The starting design was a 118-residue nanobody, modelled against a helical stretch of a DUF4351 domain-containing protein from Syntrophobacteraceae bacterium CG2_30_61_12. Nothing here was measured in a lab: every structure and every outcome was computed.

Target sequence: MPTIAEVLQQEARQQGLQQGLQQGLQQGLVQQARENVLDVLKARFGEVPQALVERVNAVADLASLKVLHRRAIIAESPAAFEQTLELPLD

Starting nanobody: QVQLVESGGGLVQAGGSLRLSCVVSGSIGPLSVLGWYRQAPGKQRELVAAIFWNDSTIYVDSVKGRFTISKDNAKKTVYLQMNSLKPEDTADYFCNLLQALRGIRSVWGQGTQVTVSS

Co-folded model of the target and the binder:
């Protein structure tokens, strides 16, 4: 018969596994959002400088990436888009 | 309207094997996690194994080396191969789809019973 300590450890492991599933899915959403931003820039301007790719890929917040997606649609150039990365993401 | 239908449960002697199947009807988004959970009488439902859209897998420690999760995207089916079954594996087994469609959404099957006799 398991002890109280063993039961609590088992519950904590289950909670960690299920939180990992949620975090993995959230990370997938973030990665897809990064790709959407970069795809718009590539579709509009062709090749995207690697430094800009790395800056977009460093953004972890989904809400921020949705703002960047809209900015990528309206930007006049990749340089103009990159300048907007210095602005507050609202 | 996504539905999950499990099959393959049954009665098996300890040391035996079973393969569970779960067929998904409806749309599966590109960012999805298909999982097997189980619930023994009087216990909370627990995750057994999961497979992500990119084929990454997770297993609870008690089934590692014995159970294998896999999927067939063309058939929209997730499988759980259960080898070296123990009486402790006796439970209702549920299929779950977790996906990012207008937020994160979870859908459950009705379950399939696995009974492992000593």
């Amino acid at each position: 018969m398991p002890t109280i300590a063993e039961v609590l450890q088992q519950e904590a492991r289950q909670q960690g596994l299920q939180q990992g599933l949620q975090q993995g899915l959230q990370q997938g959403l973030v990665q897809q959002a990064r790709e959407n931003v970069l795809d718009v820039l590539k579709a509009r301007f062709g090749e995207v400088p690697q430094a800009l790719v790395e800056r977009v890929n460093a953004v972890a917040d989904l809400a921020s990436l949705k703002v960047l997606h809209r900015r990528a649609i309206i930007a006049e150039s990749p340089a103009a888009f990159e300048q907007t990365l210095e602005l507050p993401l609202d | 309207q996504v539905q999950l239908v499990e099959s393959g449960g049954g009665l098996v002697q300890a040391g035996g094997s079973l393969r569970l199947s779960c067929v998904v009807s409806g749309s599966i988004g590109p960012l999805s996690v298909l999982g097997w959970y189980r619930q023994a009488p009087g216990k909370q439902r627990e995750l057994v194994a999961a497979i992500f859209w990119n084929d990454s897998t997770i297993y609870v420690d008690s089934v590692k080396g014995r159970f294998t999760i896999s999927k067939d995207n063309a058939k929209k089916t997730v499988y759980l191969q259960m080898n070296s079954l123990k009486p402790e594996d006796t439970a209702d087994y549920f299929c779950n789809l977790l996906q990012a469609l207008r937020g994160i959404r979870s859908v459950w099957g009705q379950g399939t019973q696995v009974t492992v006799s000593s």

The stretch it sat on alternated leucines and glycines with glutamines. Numbering each chain sequentially, with no antibody scheme, the nanobody's framework held one end: E46 met target Q14, V60 met target L17, and L47 lay against target L17 and L21 while making a backbone hydrogen bond to Q14.

In CDR2, A50, F52 and I58 gathered around target L21, with F52 also covering target G24 and W53 resting on target L25 and G28. From CDR3, L98 and I104 met target L25 and A100 met target L29. L31 in CDR1 lay over target G28 and L29.

Each design made one swap in the baseline, meaning the best design so far. Swaps always refer to nanobody residues.

The bottom line on L31A was poorer predicted binding. The leucine had reached target G28 and L29, and with alanine the nanobody could not be placed confidently. A methyl group was probably too short to cover that patch.

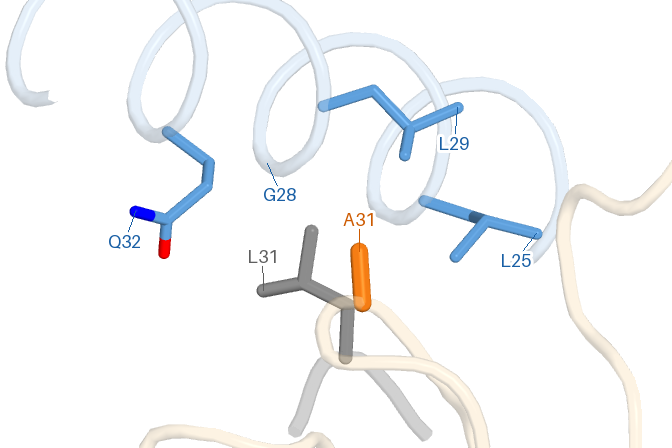
L31A is shown with the old side chain in gray, the new one in orange, and target L25, G28, L29 and Q32 in blue. In every panel, a dashed line is a polar contact in that particular model; some don't hold up in repeat predictions, and the text doesn't count them.

The short version for A50V was that binding was expected to be worse. Alanine had sat directly against target L21, and the valine design had no reliable bound arrangement. There may have been little room for a branched side chain.

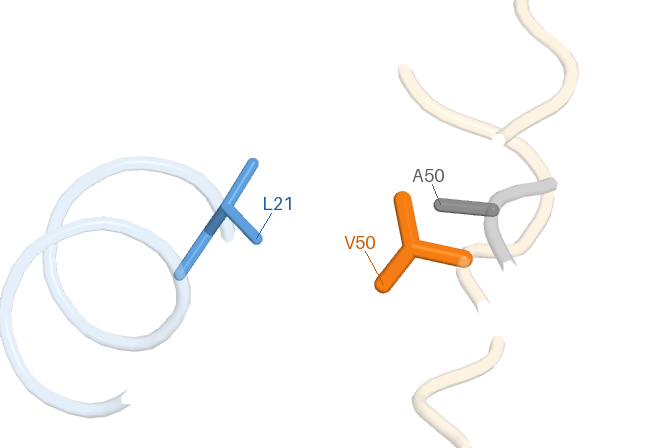
A50V is shown beside target L21.

Against the target, S32N was predicted to perform better than the baseline, and it was carried forward. Serine and asparagine at this CDR1 position both only grazed target L25, so the contacts did not explain the gain.

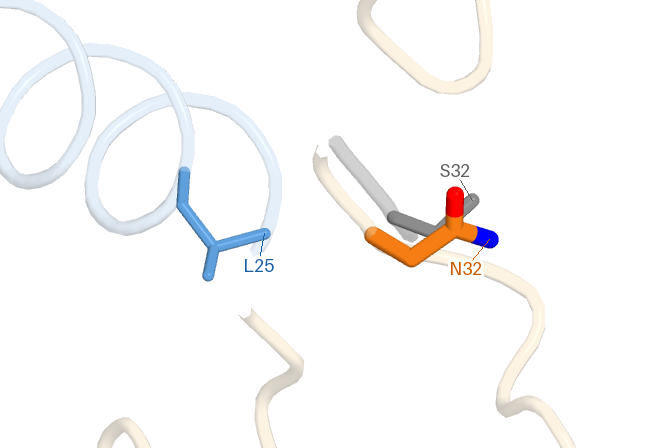
S32N is shown near target L25.

For L98K, the bottom line was much poorer predicted binding. In the new baseline, this CDR3 leucine nestled against target L21 and L25, and lysine left no convincing complex. Burying a charge between two greasy side chains would be costly, which may account for the drop.

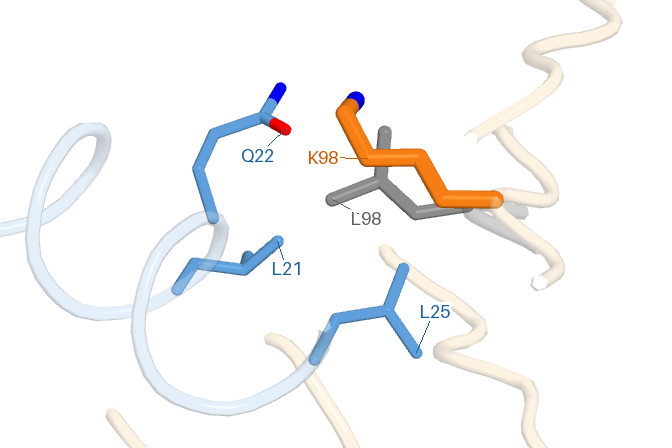
L98K is shown with target L21, Q22 and L25.

In short, I58W was expected to make binding far worse. Isoleucine had been part of the cluster around target L21, and with tryptophan the docking became uncertain. The large double ring plausibly crowded that cluster.

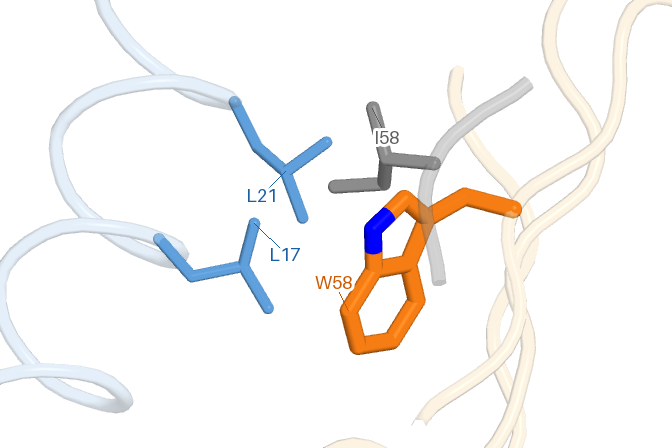
I58W is shown with target L17 and L21.

The A50F design performed worse than the baseline in the prediction. Phenylalanine still met target L21, as alanine had, but the nanobody's V33 lost its own contact with that leucine. The ring seemed to take up space at a neighbor's expense.

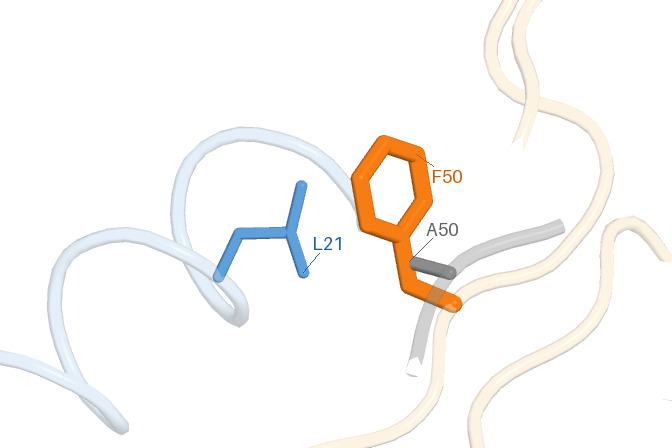
A50F is shown next to target L21.

The verdict on A50Y was much poorer predicted binding. Alanine's contact with target L21 gave way to a complex that could not be modelled with confidence. Tyrosine probably repeated the crowding while adding a hydroxyl to an oily spot. All three larger residues tried here lost to alanine.

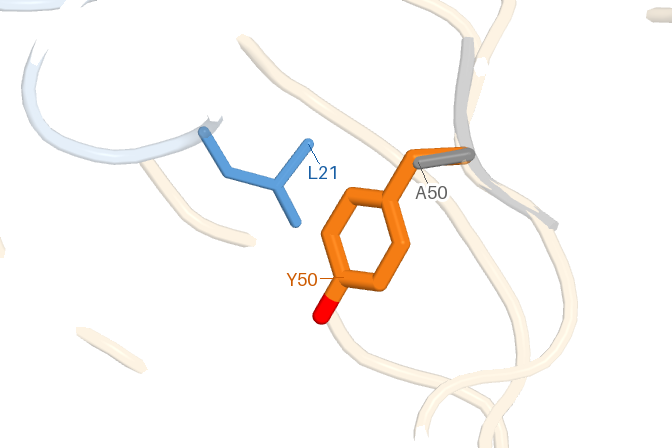
A50Y is laid onto the earlier design's pose, with target L21 drawn.

The short version for N32L was worse predicted binding. Asparagine had only brushed target L25, and leucine yielded no dependable placement. A nearby target leucine was evidently not enough to make a hydrophobic swap pay off.

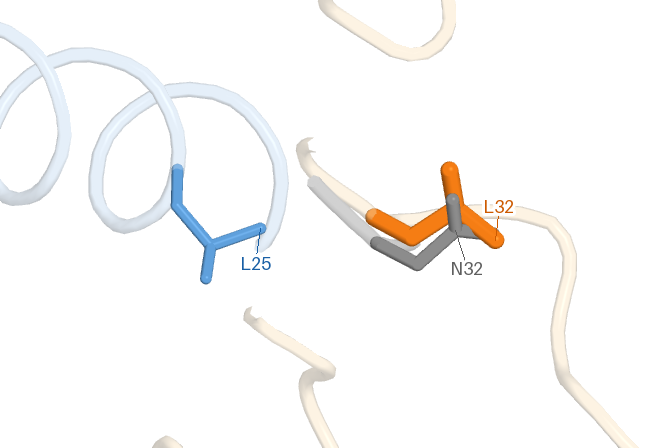
N32L is shown with target L25.

Against the target, L31G was predicted to fall short of the baseline. Leucine had pressed on target L29, whereas glycine only skimmed target L25, G28, L29 and Q32. The nanobody's P30 picked up contacts with target G28, Q31 and Q32, but its Y37 lost target Q18, and its L47 and A50 both lost target L21. That pattern suggested a shift along the interface, with one end moving closer as the other loosened.

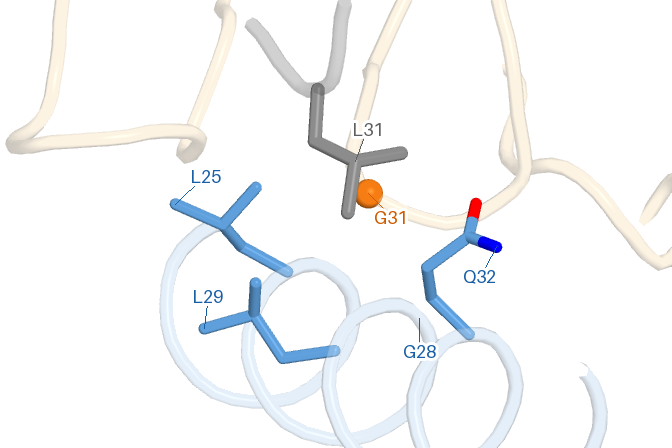
L31G is shown with target L25, G28, L29 and Q32.

The bottom line on N32D was far poorer predicted binding. The light touch on target L25 was replaced by an uncertain complex. Aspartate is nearly the same shape as asparagine, so its negative charge or the loss of the amide's hydrogen bond donor was the likely cause, though the contacts could not say which.

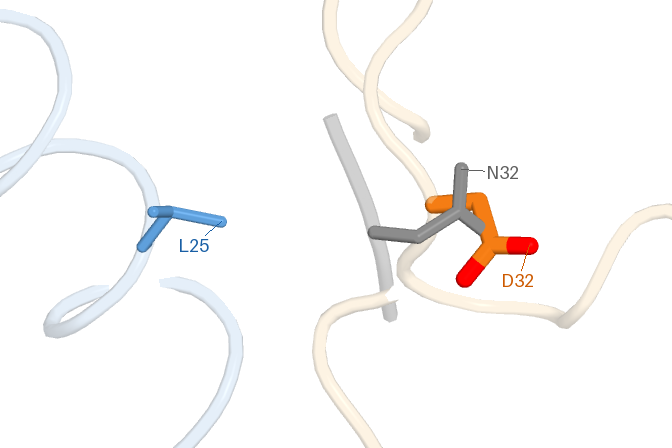
N32D is shown beside target L25.

Put briefly, L98I was expected to bind far worse. Leucine had fitted against target L21 and L25, and its isomer gave no trustworthy fit. Isoleucine is similarly greasy but branches closer to the backbone, which suggested that shape mattered here as well as hydrophobicity.

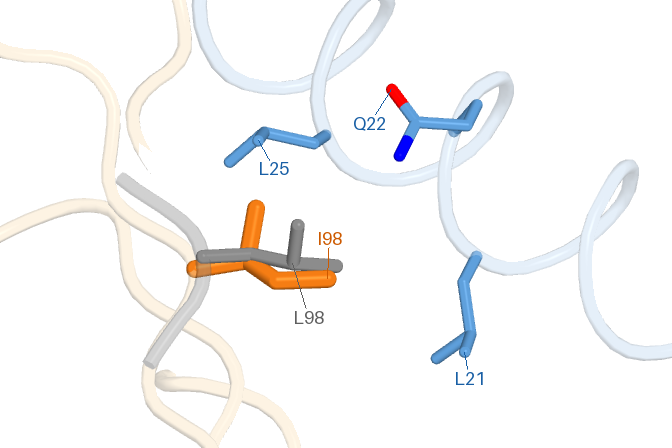
L98I is shown with target L21, Q22 and L25.

The F52V design was predicted to perform far worse than the baseline. Phenylalanine had spanned target L21 and G24, and with valine the nanobody's position was unresolved. Glycine leaves a shallow hollow on a helix where a flat ring can lie, and valine probably lacked the reach to fill it.

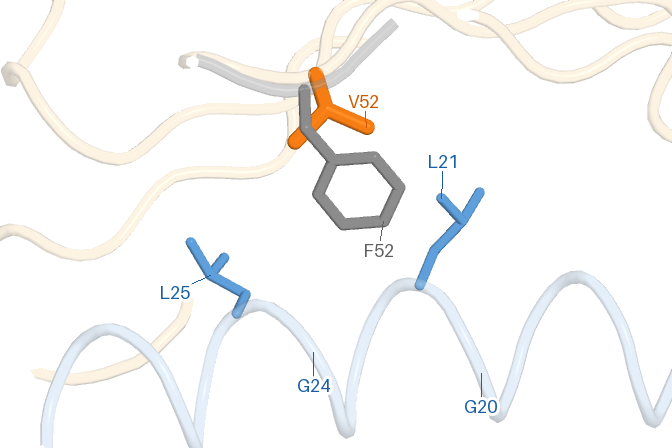
F52V is shown with target G20, L21, G24 and L25.

For I58T, the bottom line was improved predicted binding, making S32N+I58T the baseline. Isoleucine had leaned on target L21, while threonine made only glancing contact with target L17 and L21. Lighter contact did not itself explain the gain. Together with the tryptophan result, though, it suggested that a smaller, more polar residue suited this edge of the cluster.

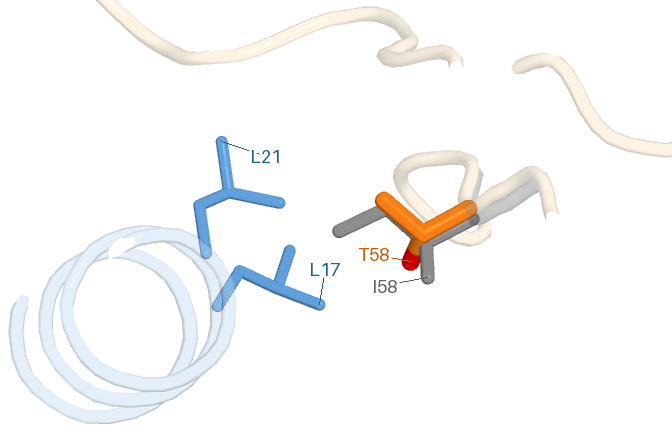
I58T is shown near target L17 and L21.

The short version for W53S was much worse predicted binding. Tryptophan had stretched across target G24, L25 and G28, whereas serine made no consistent contact, and the nanobody's L98 also lost target L21. The two glycines, one helical turn apart, probably offered a flat surface that a broad ring could cover and serine could not.

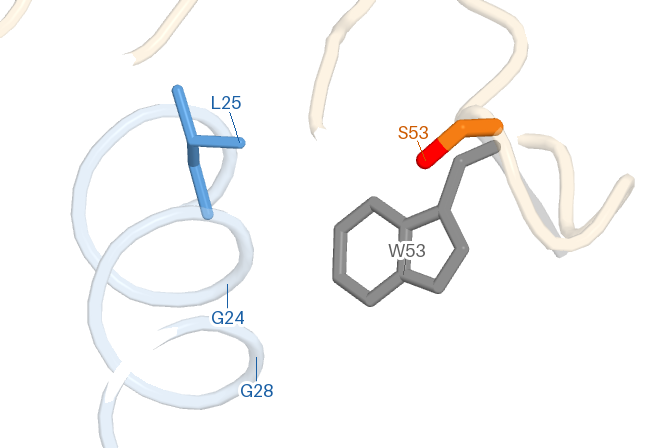
W53S is shown with target G24, L25 and G28.

Against the target, L31F did worse than the baseline in the prediction. Phenylalanine settled on target G28 and Q32 but gave up leucine's contact with target L29. With alanine and glycine also losing, leucine seemed the best match for reaching that target side chain.

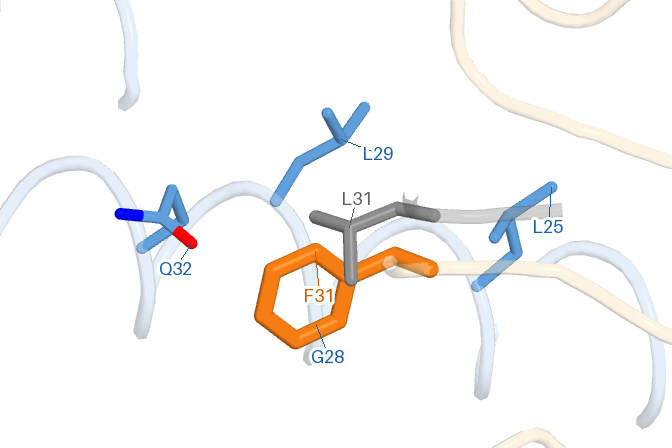
L31F is shown with target L25, G28, L29 and Q32.

The verdict on L98F was much poorer predicted binding. Leucine had been touching target L21, Q22 and L25, and phenylalanine left the binding arrangement in doubt. As with lysine and isoleucine, the result pointed to a space closely fitted to leucine.

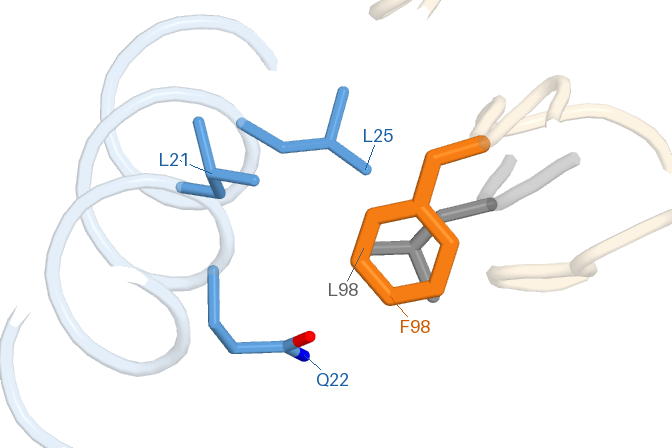
L98F is shown beside target L21, Q22 and L25.

In short, Q99Y was predicted to bind better, and it joined the baseline. Both glutamine and tyrosine at this CDR3 position made only faint contact with target L25, so the contacts offered no explanation. An effect on the loop carrying the nanobody's L98 and A100 was possible but untested.

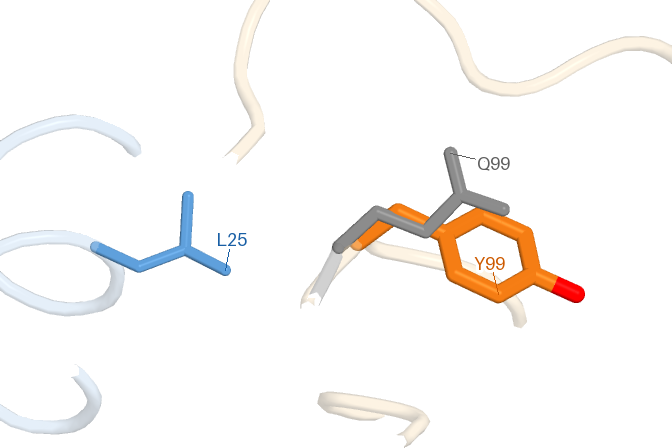
Q99Y is shown near target L25.

The best design overall was S32N+I58T+Q99Y, which had a confidently modelled interface and was predicted to bind far better than the start.

Final nanobody: QVQLVESGGGLVQAGGSLRLSCVVSGSIGPLNVLGWYRQAPGKQRELVAAIFWNDSTTYVDSVKGRFTISKDNAKKTVYLQMNSLKPEDTADYFCNLLYALRGIRSVWGQGTQVTVSS

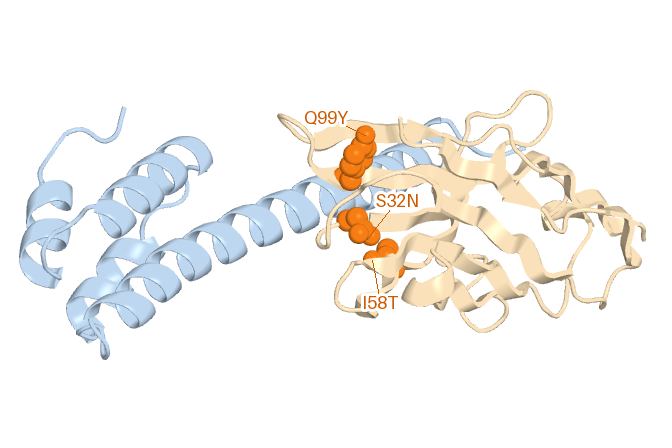
The whole final complex is shown with the target in pale blue, the nanobody in pale orange, and the side chains of S32N+I58T+Q99Y as orange spheres.

What the predictions favored against this target was a closely fitted hydrophobic surface along its leucines and glycines. On the nanobody, that meant broad aromatic rings at 52 and 53 over target G24 and G28, leucine at 31 to reach target L29, and leucine at 98 and a small alanine at 50 against target L21. The nanobody's V33, Y37, E46, L47, V60, A100 and I104 completed the interface, including the backbone hydrogen bond from L47 to target Q14, although none of them was varied.

The predicted gains came from residues that ended up hardly touching the target: a neutral asparagine at 32, a small polar threonine at 58 and a tyrosine at 99. The predictions argued against adding bulk at 50 or 58, shrinking the rings at 52 or 53, replacing the leucines at 31 or 98 even with other hydrophobic residues, putting leucine at 32, and introducing aspartate at 32 or lysine at 98.